# Mutating an antibody against a Bradyrhizobium PilZ domain protein

The target is a PilZ domain-containing protein from Bradyrhizobium, or possibly one domain of it: MNNRIGERHEVLQAGTISFRGSAFDCTIHNISIGGANLEVGNGLKIPDSFRLLIDPEFGNRHCHVVWRKERRIGVAFD

The starting binder is an antibody Fv: VH: EVQLVQSGAEVKKPGASVKVSCEASGYTFTSYDYNWVRQATGQGPEWMGWMDPGSGETGYAQKFQGRVTLTGDTSISTAYMELSSLRSEDTAVYYCARSEKDPYWQEPYPFDLWGRGTLVTVSS VL: DIVMTQSPSILSASVGDRVTITCRASQTIWDDLAWYQQKPAEAPKLLIYKASTLQSGVPSRFSGSGSGTEFTLTISSLQPDDFGIYYCQQYLFGSFNFGQGTKVEIK

In silico complex, binder last:
């Protein structure tokens, strides 16, 4: 679960998982320069690659899933 | 030679339907999504919807939901837009435009190639 | 729907002028913004996408900037071929809304 690329910060911040035809709210539990831990709703079909929209000032990040467990998704930024 | 060739101008009465065609040439038709945009005289463009010719999937602007149908025929590399229950307010030039597909991130793209437009006039 | 508002509606300029057009979105669109040029009796032509990326074949005097809700198209030295109407377009989530347009005309 813990990605050691850069310091992880616990944030509990809103984010949006974005891909064609779909946008899903998520909670960002922690984030670093190299990745993030995301929480999503049950039963959502999140693809292996997508954009993560965080806030206008932070911008958006292309990312890919490195692990999934229950409602949590660990992603690496591309 | 990369182009989108649209069908000719149409004159319709209120209540009728119109179907405009858009033929792709010079590239692989199924490599792109197809969008329909209309523009009334002196107005800005208004997006109507998109269609993926590979899957048949579509998405429509809320304003046109229920009146517009977007289809494609891959055997002749042609996209179609059909607008029903026409009103005088539907008088406009109708454009087809392509956008790139992003199969990996599924990121949306703007329109890099447009047809020359099809004038549809709706009058009594 | 995301409302895109352009400013100014009409801009009178001379050849050689630096021209700036602004576009404001009613909510954040991050950088999913395109700029188009439309000449009389023609379809729009894509100039810029992702707010600041120049489309292939477009002269380098065109540039774009901004993110979030405020965006700018700049023409560094206006040429005779640049008179026409300019539109911004948001494409967040695969829906598309255009601004009302900015006409750039000869002063």
């Amino acid at each position: 679960m813990n990605n050691r690329i850069g310091e992880r910060h616990e944030v509990l911040q809103a984010g949006t998982i974005s891909f064609r035809g779909s946008a899903f709210d998520c909670t960002i539990h922690n984030i670093s320069i190299g990745g993030a831990n995301l929480e999503v709703g049950n039963g959502l079909k999140i693809p292996d690659s997508f954009r993560l929209l965080i806030d206008p000032e932070f911008g958006n990040r292309h990312c890919h899933v490195v692990w999934r467990k229950e409602r949590r998704i660990g992603v690496a930024f591309d | 030679e990369v182009q989108l060739v649209q069908s000719g101008a149409e004159v319709k009465k209120p209540g009728a339907s119109v179907k405009v065609s858009c033929e792709a040439s010079g590239y692989t038709f199924t490599s792109y999504d197809y969008n329909w945009v209309r523009q009334a005289t002196g107005q800005g463009p208004e997006w109507m919807g998109w269609m993926d010719p590979g899957s048949g999937e579509t998405g429509y602007a809320q304003k046109f939901q229920g009146r517009v149908t977007l289809t494609g025929d891959t055997s002749i590399s042609t996209a179609y837009m059909e607008l029903s229950s026409l009103r005088s307010e539907d008088t406009a030039v109708y454009y087809c435009a392509r956008s790139e597909k992003d199969p990996y991130w599924q990121e949306p793209y703007p329109f890099d190639l447009w047809g020359r437009g099809t004038l549809v006039t709706v009058s009594s | 729907d995301i409302v895109m508002t352009q400013s100014p509606s009409i801009l009178s300029a001379s050849v050689g002028d630096r021209v700036t057009i602004t576009c404001r979105a009613s909510q954040t669109i991050w950088d999913d913004l395109a700029w188009y040029q439309q000449k009389p009796a023609e379809a729009p032509k894509l100039l810029i996408y992702k707010a600041s990326t120049l489309q292939s074949g477009v002269p380098s005097r065109f540039s774009g900037s901004g993110s979030g809700t405020e965006f700018t198209l700049t023409i560094s030295s206006l040429q005779p071929d640049d008179f026409g109407i300019y539109y911004c377009q948001q494409y967040l989530f695969g829906s598309f809304n255009f601004g009302q347009g900015t006409k750039v005309e000869i002063k």

The site is mostly β-strand, with two positive charges, Arg20 and Arg51, and a hydrophobic side chain, Leu53. The antibody's CDR-H3 loop meets both arginines, along with target Ser49 and His62, while its light-chain loops cover Leu53 and its surroundings. Numbering is sequential along each chain.

All structures and mutation effects here come from computation, not from experiment.

## 1. Heavy-chain P108V

Heavy-chain P108V is predicted to diminish binding. The proline, in CDR-H3, only grazes target Arg51. It may help shape the loop, but the valine cannot be placed reliably, so the cause is uncertain.

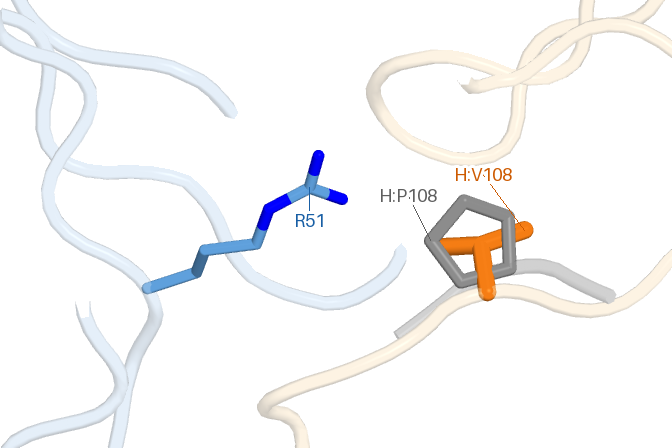
Heavy-chain P108V beside target Arg51, with the old side chain gray, the new one orange and the target blue. In every panel, a dashed line is a polar contact in that particular model; the text follows the consensus of the predictions, so the two can differ.

## 2. Heavy-chain E107D + light-chain S95P

With heavy-chain E107D + light-chain S95P, predicted affinity is much higher, and this mutant becomes the parent. The shorter aspartate keeps the salt bridge to target Arg51 and the hydrogen bond to His62, while its packing shifts from Arg51 to His62.

Light-chain position 95 has no lasting target contact either way, but the surrounding CDR-L3 contacts change. Light-chain Leu92 meets target Leu53, light-chain Gly94 gains a backbone hydrogen bond with target Gly21, and light-chain Phe93 trades target Thr16 and Ser18 for Ser22. Proline may stiffen the loop usefully, though this mutant cannot separate the two mutations.

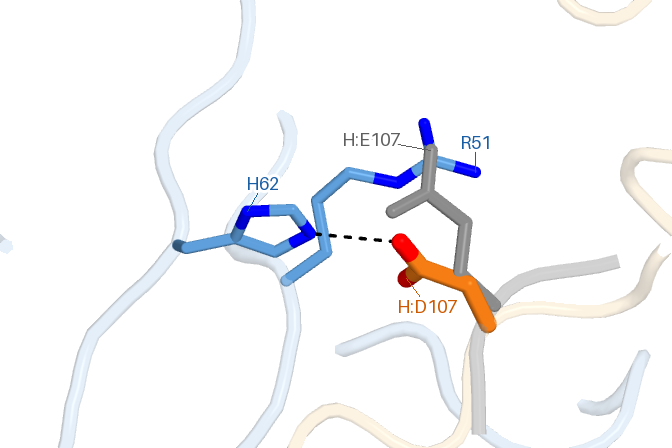
Heavy-chain E107D with target Arg51 and His62.

## 3. Light-chain G94Y

Light-chain G94Y is expected to enhance affinity and is carried forward. The backbone hydrogen bond to target Gly21 survives, while the tyrosine adds packing against Gly21 and a hydrogen bond to Ser22. It probably uses surface that glycine, lacking a side chain, leaves uncovered.

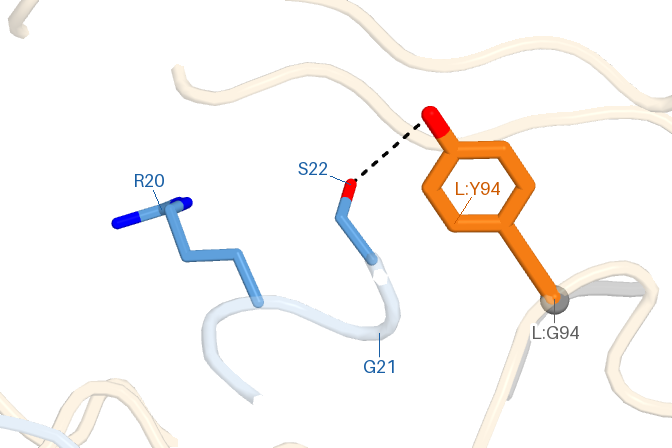
Light-chain G94Y with target Arg20, Gly21 and Ser22.

## 4. Light-chain F96S

Predicted binding is weaker with light-chain F96S. The phenylalanine rests against target Gly21, a contact the small serine does not sustain. Nearby, light-chain Tyr94 gains contacts with target Arg20, but it and light-chain Phe93 both let go of target Ser22. A broad ring seems to suit the exposed backbone at Gly21.

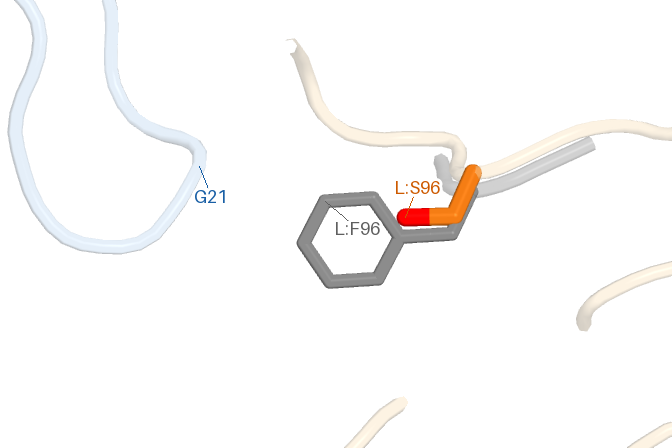
Light-chain F96S with target Gly21.

## 5. Heavy-chain W105V

Heavy-chain W105V is expected to reduce affinity. This CDR-H3 tryptophan spans target Ser49, His62 and Asp78, whereas valine reaches only His62. Hydrophobic character alone apparently cannot replace the large ring system.

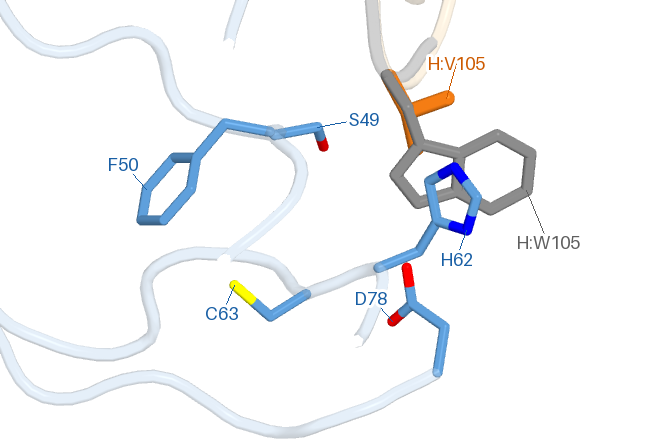
Heavy-chain W105V with target Ser49, His62, Asp78 and neighbors.

## 6. Heavy-chain P108S + light-chain D32N

For heavy-chain P108S + light-chain D32N, predicted affinity is far lower. Light-chain Asp32, in CDR-L1, forms a salt bridge with target Arg51, which the neutral asparagine merely brushes. The serine loses the proline's faint contacts, and CDR-H3 appears to shift: heavy-chain Trp105 leaves target His62 for Phe19 and Arg20, and heavy-chain Gln106 loses its backbone hydrogen bond to target Arg20. Both charge and loop shape could contribute.

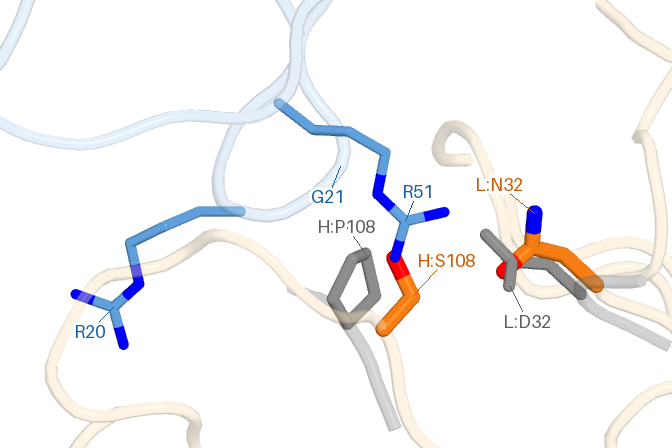
Heavy-chain P108S + light-chain D32N with target Arg20, Gly21 and Arg51.

## 7. Heavy-chain Q106Y

Heavy-chain Q106Y is predicted to boost binding, giving a new parent. Tyrosine preserves the glutamine's packing against target Phe19 and Arg20 and its backbone hydrogen bond to Arg20, and it also reaches Pro47. Aromatic rings often pack well against proline, which may explain the gain. In CDR-H2, heavy-chain Glu57 also settles against target Arg20.

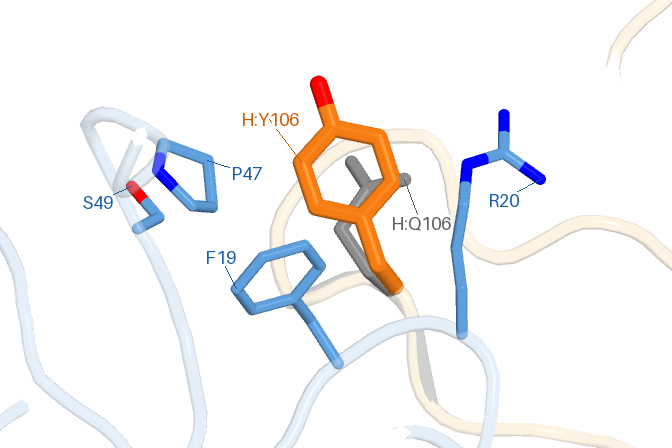
Heavy-chain Q106Y with target Phe19, Arg20, Pro47 and Ser49.

## 8. Light-chain L92Q

Light-chain L92Q lowers predicted affinity. The leucine lies against target Leu53, while glutamine only skims Gly21, Arg51 and Leu53. Heavy-chain Tyr106 also loses its backbone hydrogen bond to target Arg20. A polar amide is probably a poor partner for this hydrophobic spot.

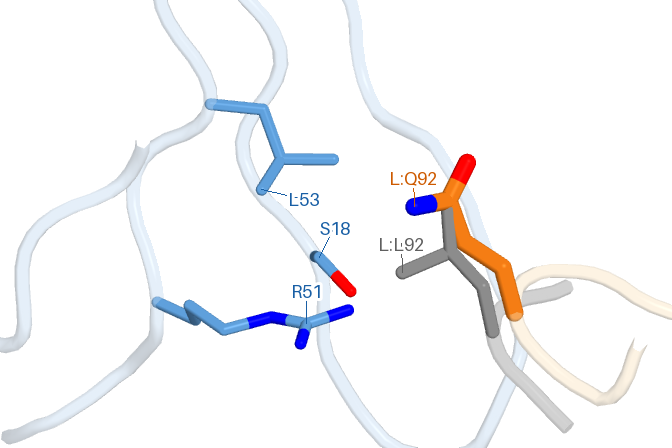
Light-chain L92Q with target Ser18, Arg51 and Leu53.

## 9. Heavy-chain E57W + light-chain L92S

Together, heavy-chain E57W + light-chain L92S are expected to reduce affinity sharply. Tryptophan still touches target Arg20 but cannot replace the glutamate's salt bridge, and serine gives up the packing against target Leu53. Heavy-chain Tyr106 loses its backbone bond to target Arg20, and heavy-chain Asp107 its salt bridge to target Arg51. Both arginines lose partners, but neither mutation can be blamed alone.

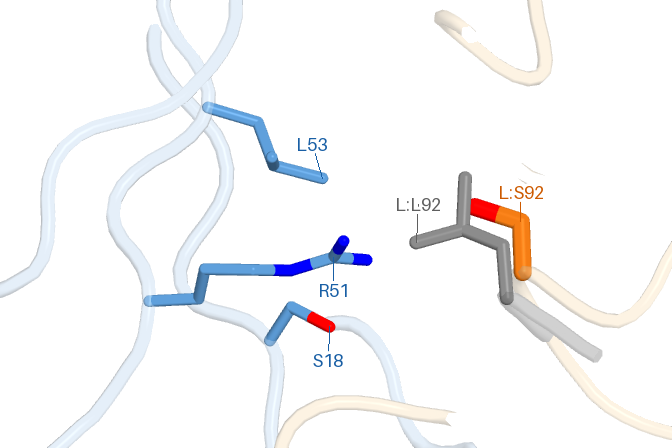
Light-chain L92S with target Ser18, Arg51 and Leu53.

## 10. Heavy-chain W105P

With heavy-chain W105P, predicted binding is weaker. In this parent, the tryptophan covers target Ser49, Phe50, His62 and Asp78 and hydrogen-bonds to Asp78. Proline, like valine, retains only His62, and neighboring heavy-chain Tyr104 comes away from target Ser49. Again, reach seems to matter.

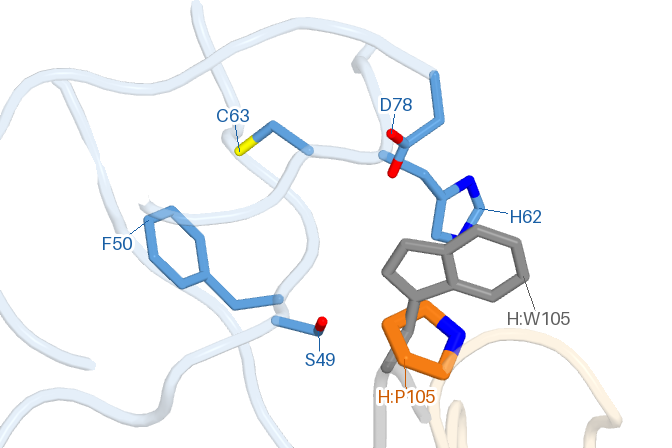
Heavy-chain W105P with target Ser49, Phe50, His62, Cys63 and Asp78.

## 11. Light-chain D32E + F93M

Light-chain D32E + F93M is predicted to diminish binding greatly. Glutamate keeps the salt bridge to target Arg51, but methionine holds only target Ala23, where phenylalanine also covers Ser18, Ser22 and Leu53. Light-chain Leu92 loses target Leu53 as well. The missing ring is a plausible cause, although the longer acid could also disturb the fit.

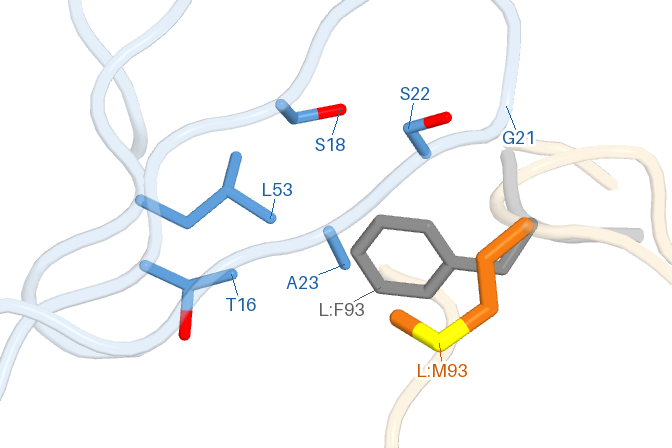
Light-chain F93M with target Ser18, Ser22, Ala23, Leu53 and neighbors.

## 12. Light-chain Y94L

Light-chain Y94L leaves predicted affinity about the same, so the parent keeps tyrosine. Leucine maintains the packing and backbone hydrogen bond at target Gly21 but drops the hydrogen bond to Ser22. This suggests that tyrosine's advantage over glycine owes more to packing than to its hydroxyl.

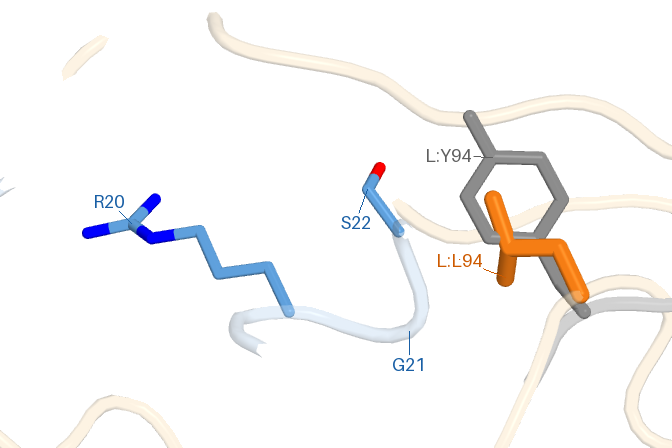
Light-chain Y94L with target Arg20, Gly21 and Ser22.

## 13. Heavy-chain D107E

Predicted affinity is lower with heavy-chain D107E, which restores the starting residue. Both acids form a salt bridge with target Arg51 and a hydrogen bond with His62, but glutamate packs against Arg51 instead of His62. Heavy-chain Tyr104 also loses its hydrogen bond to target Ser49. The shorter acid seems to fit better, supporting a role for E107D in mutant 2 while leaving that of light-chain S95P unresolved.

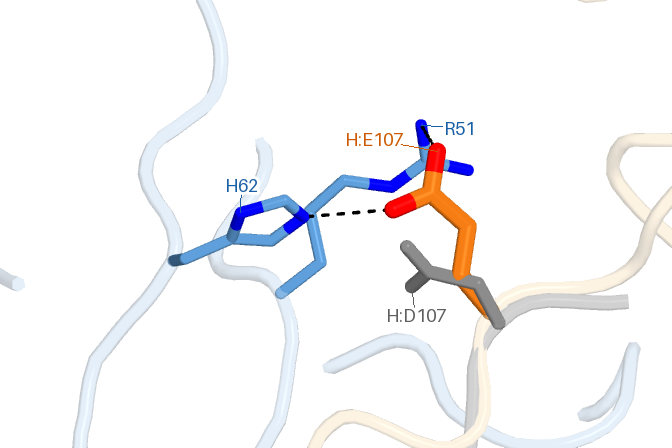
Heavy-chain D107E with target Arg51 and His62.

## 14. Light-chain D32T

Light-chain D32T makes predicted binding much weaker. Threonine has no stable target contact, so the salt bridge to Arg51 disappears, as does the backbone bond between heavy-chain Tyr106 and target Arg20. Light-chain Lys50 no longer sits near the like charge of target Arg51, but any relief is insufficient. This single mutation suggests that the negative charge at position 32 is important.

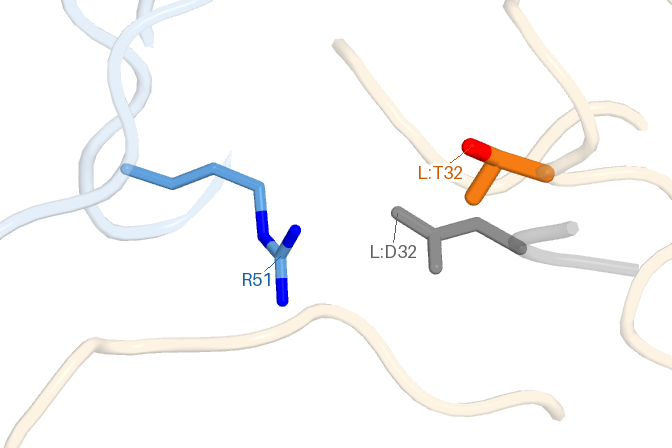
Light-chain D32T with target Arg51.

## 15. Heavy-chain P108S

On its own, heavy-chain P108S is expected to reduce affinity. Proline grazes target Arg20 and Gly21, and serine just Gly21, so direct contacts explain little. Elsewhere, heavy-chain Tyr104 and light-chain Tyr94 lose hydrogen bonds to target Ser49 and Ser22, respectively. Since valine also fares worse, proline may act by constraining CDR-H3.

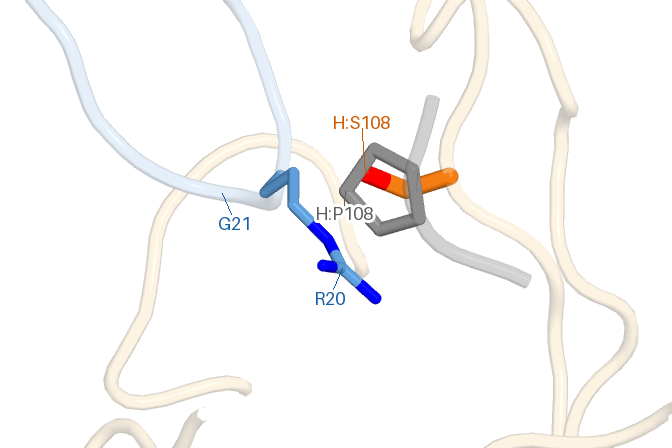
Heavy-chain P108S with target Arg20 and Gly21.

## The final design

The best design is mutant 7, which carries heavy-chain Q106Y + E107D and light-chain G94Y + S95P. Its predicted binding is much stronger than the starting antibody's, and its interface is modelled with moderate confidence.

Its sequence is: VH: EVQLVQSGAEVKKPGASVKVSCEASGYTFTSYDYNWVRQATGQGPEWMGWMDPGSGETGYAQKFQGRVTLTGDTSISTAYMELSSLRSEDTAVYYCARSEKDPYWYDPYPFDLWGRGTLVTVSS VL: DIVMTQSPSILSASVGDRVTITCRASQTIWDDLAWYQQKPAEAPKLLIYKASTLQSGVPSRFSGSGSGTEFTLTISSLQPDDFGIYYCQQYLFYPFNFGQGTKVEIK

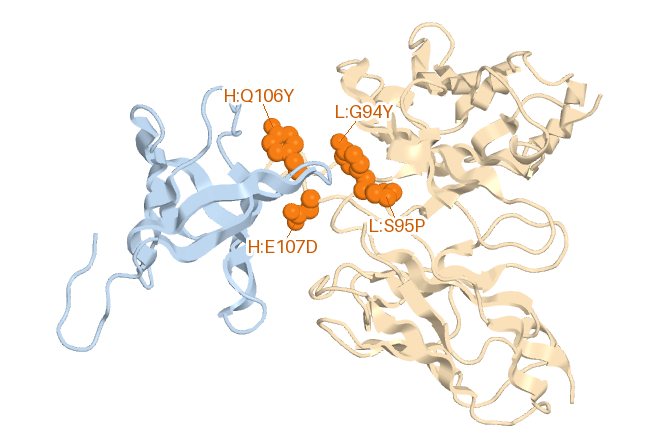
The final complex, with the target pale blue, the binder pale orange and side chains that differ from the start as orange spheres.

## What this target wants from a binder

The predictions favor acids facing both target arginines. Arg51 pairs with aspartates at light-chain 32 and heavy-chain 107, where aspartate outperforms glutamate. Arg20 pairs with heavy-chain Asp52 and Glu57, though neither is tested alone.

They also favor broad packing around those charges. In the heavy chain, that means tryptophan at 105, spanning target Ser49, His62 and Asp78, and tyrosine at 106, reaching target Pro47. In the light chain, it means leucine at 92 and probably phenylalanine at 93 against target Leu53, with tyrosine or leucine at 94 and phenylalanine at 96 over target Gly21.

The predictions argue against removing the charge at light-chain 32, shrinking the contacting aromatic rings, or placing a polar residue at light-chain 92. They also favor keeping heavy-chain Pro108, which may shape its loop despite making little contact itself.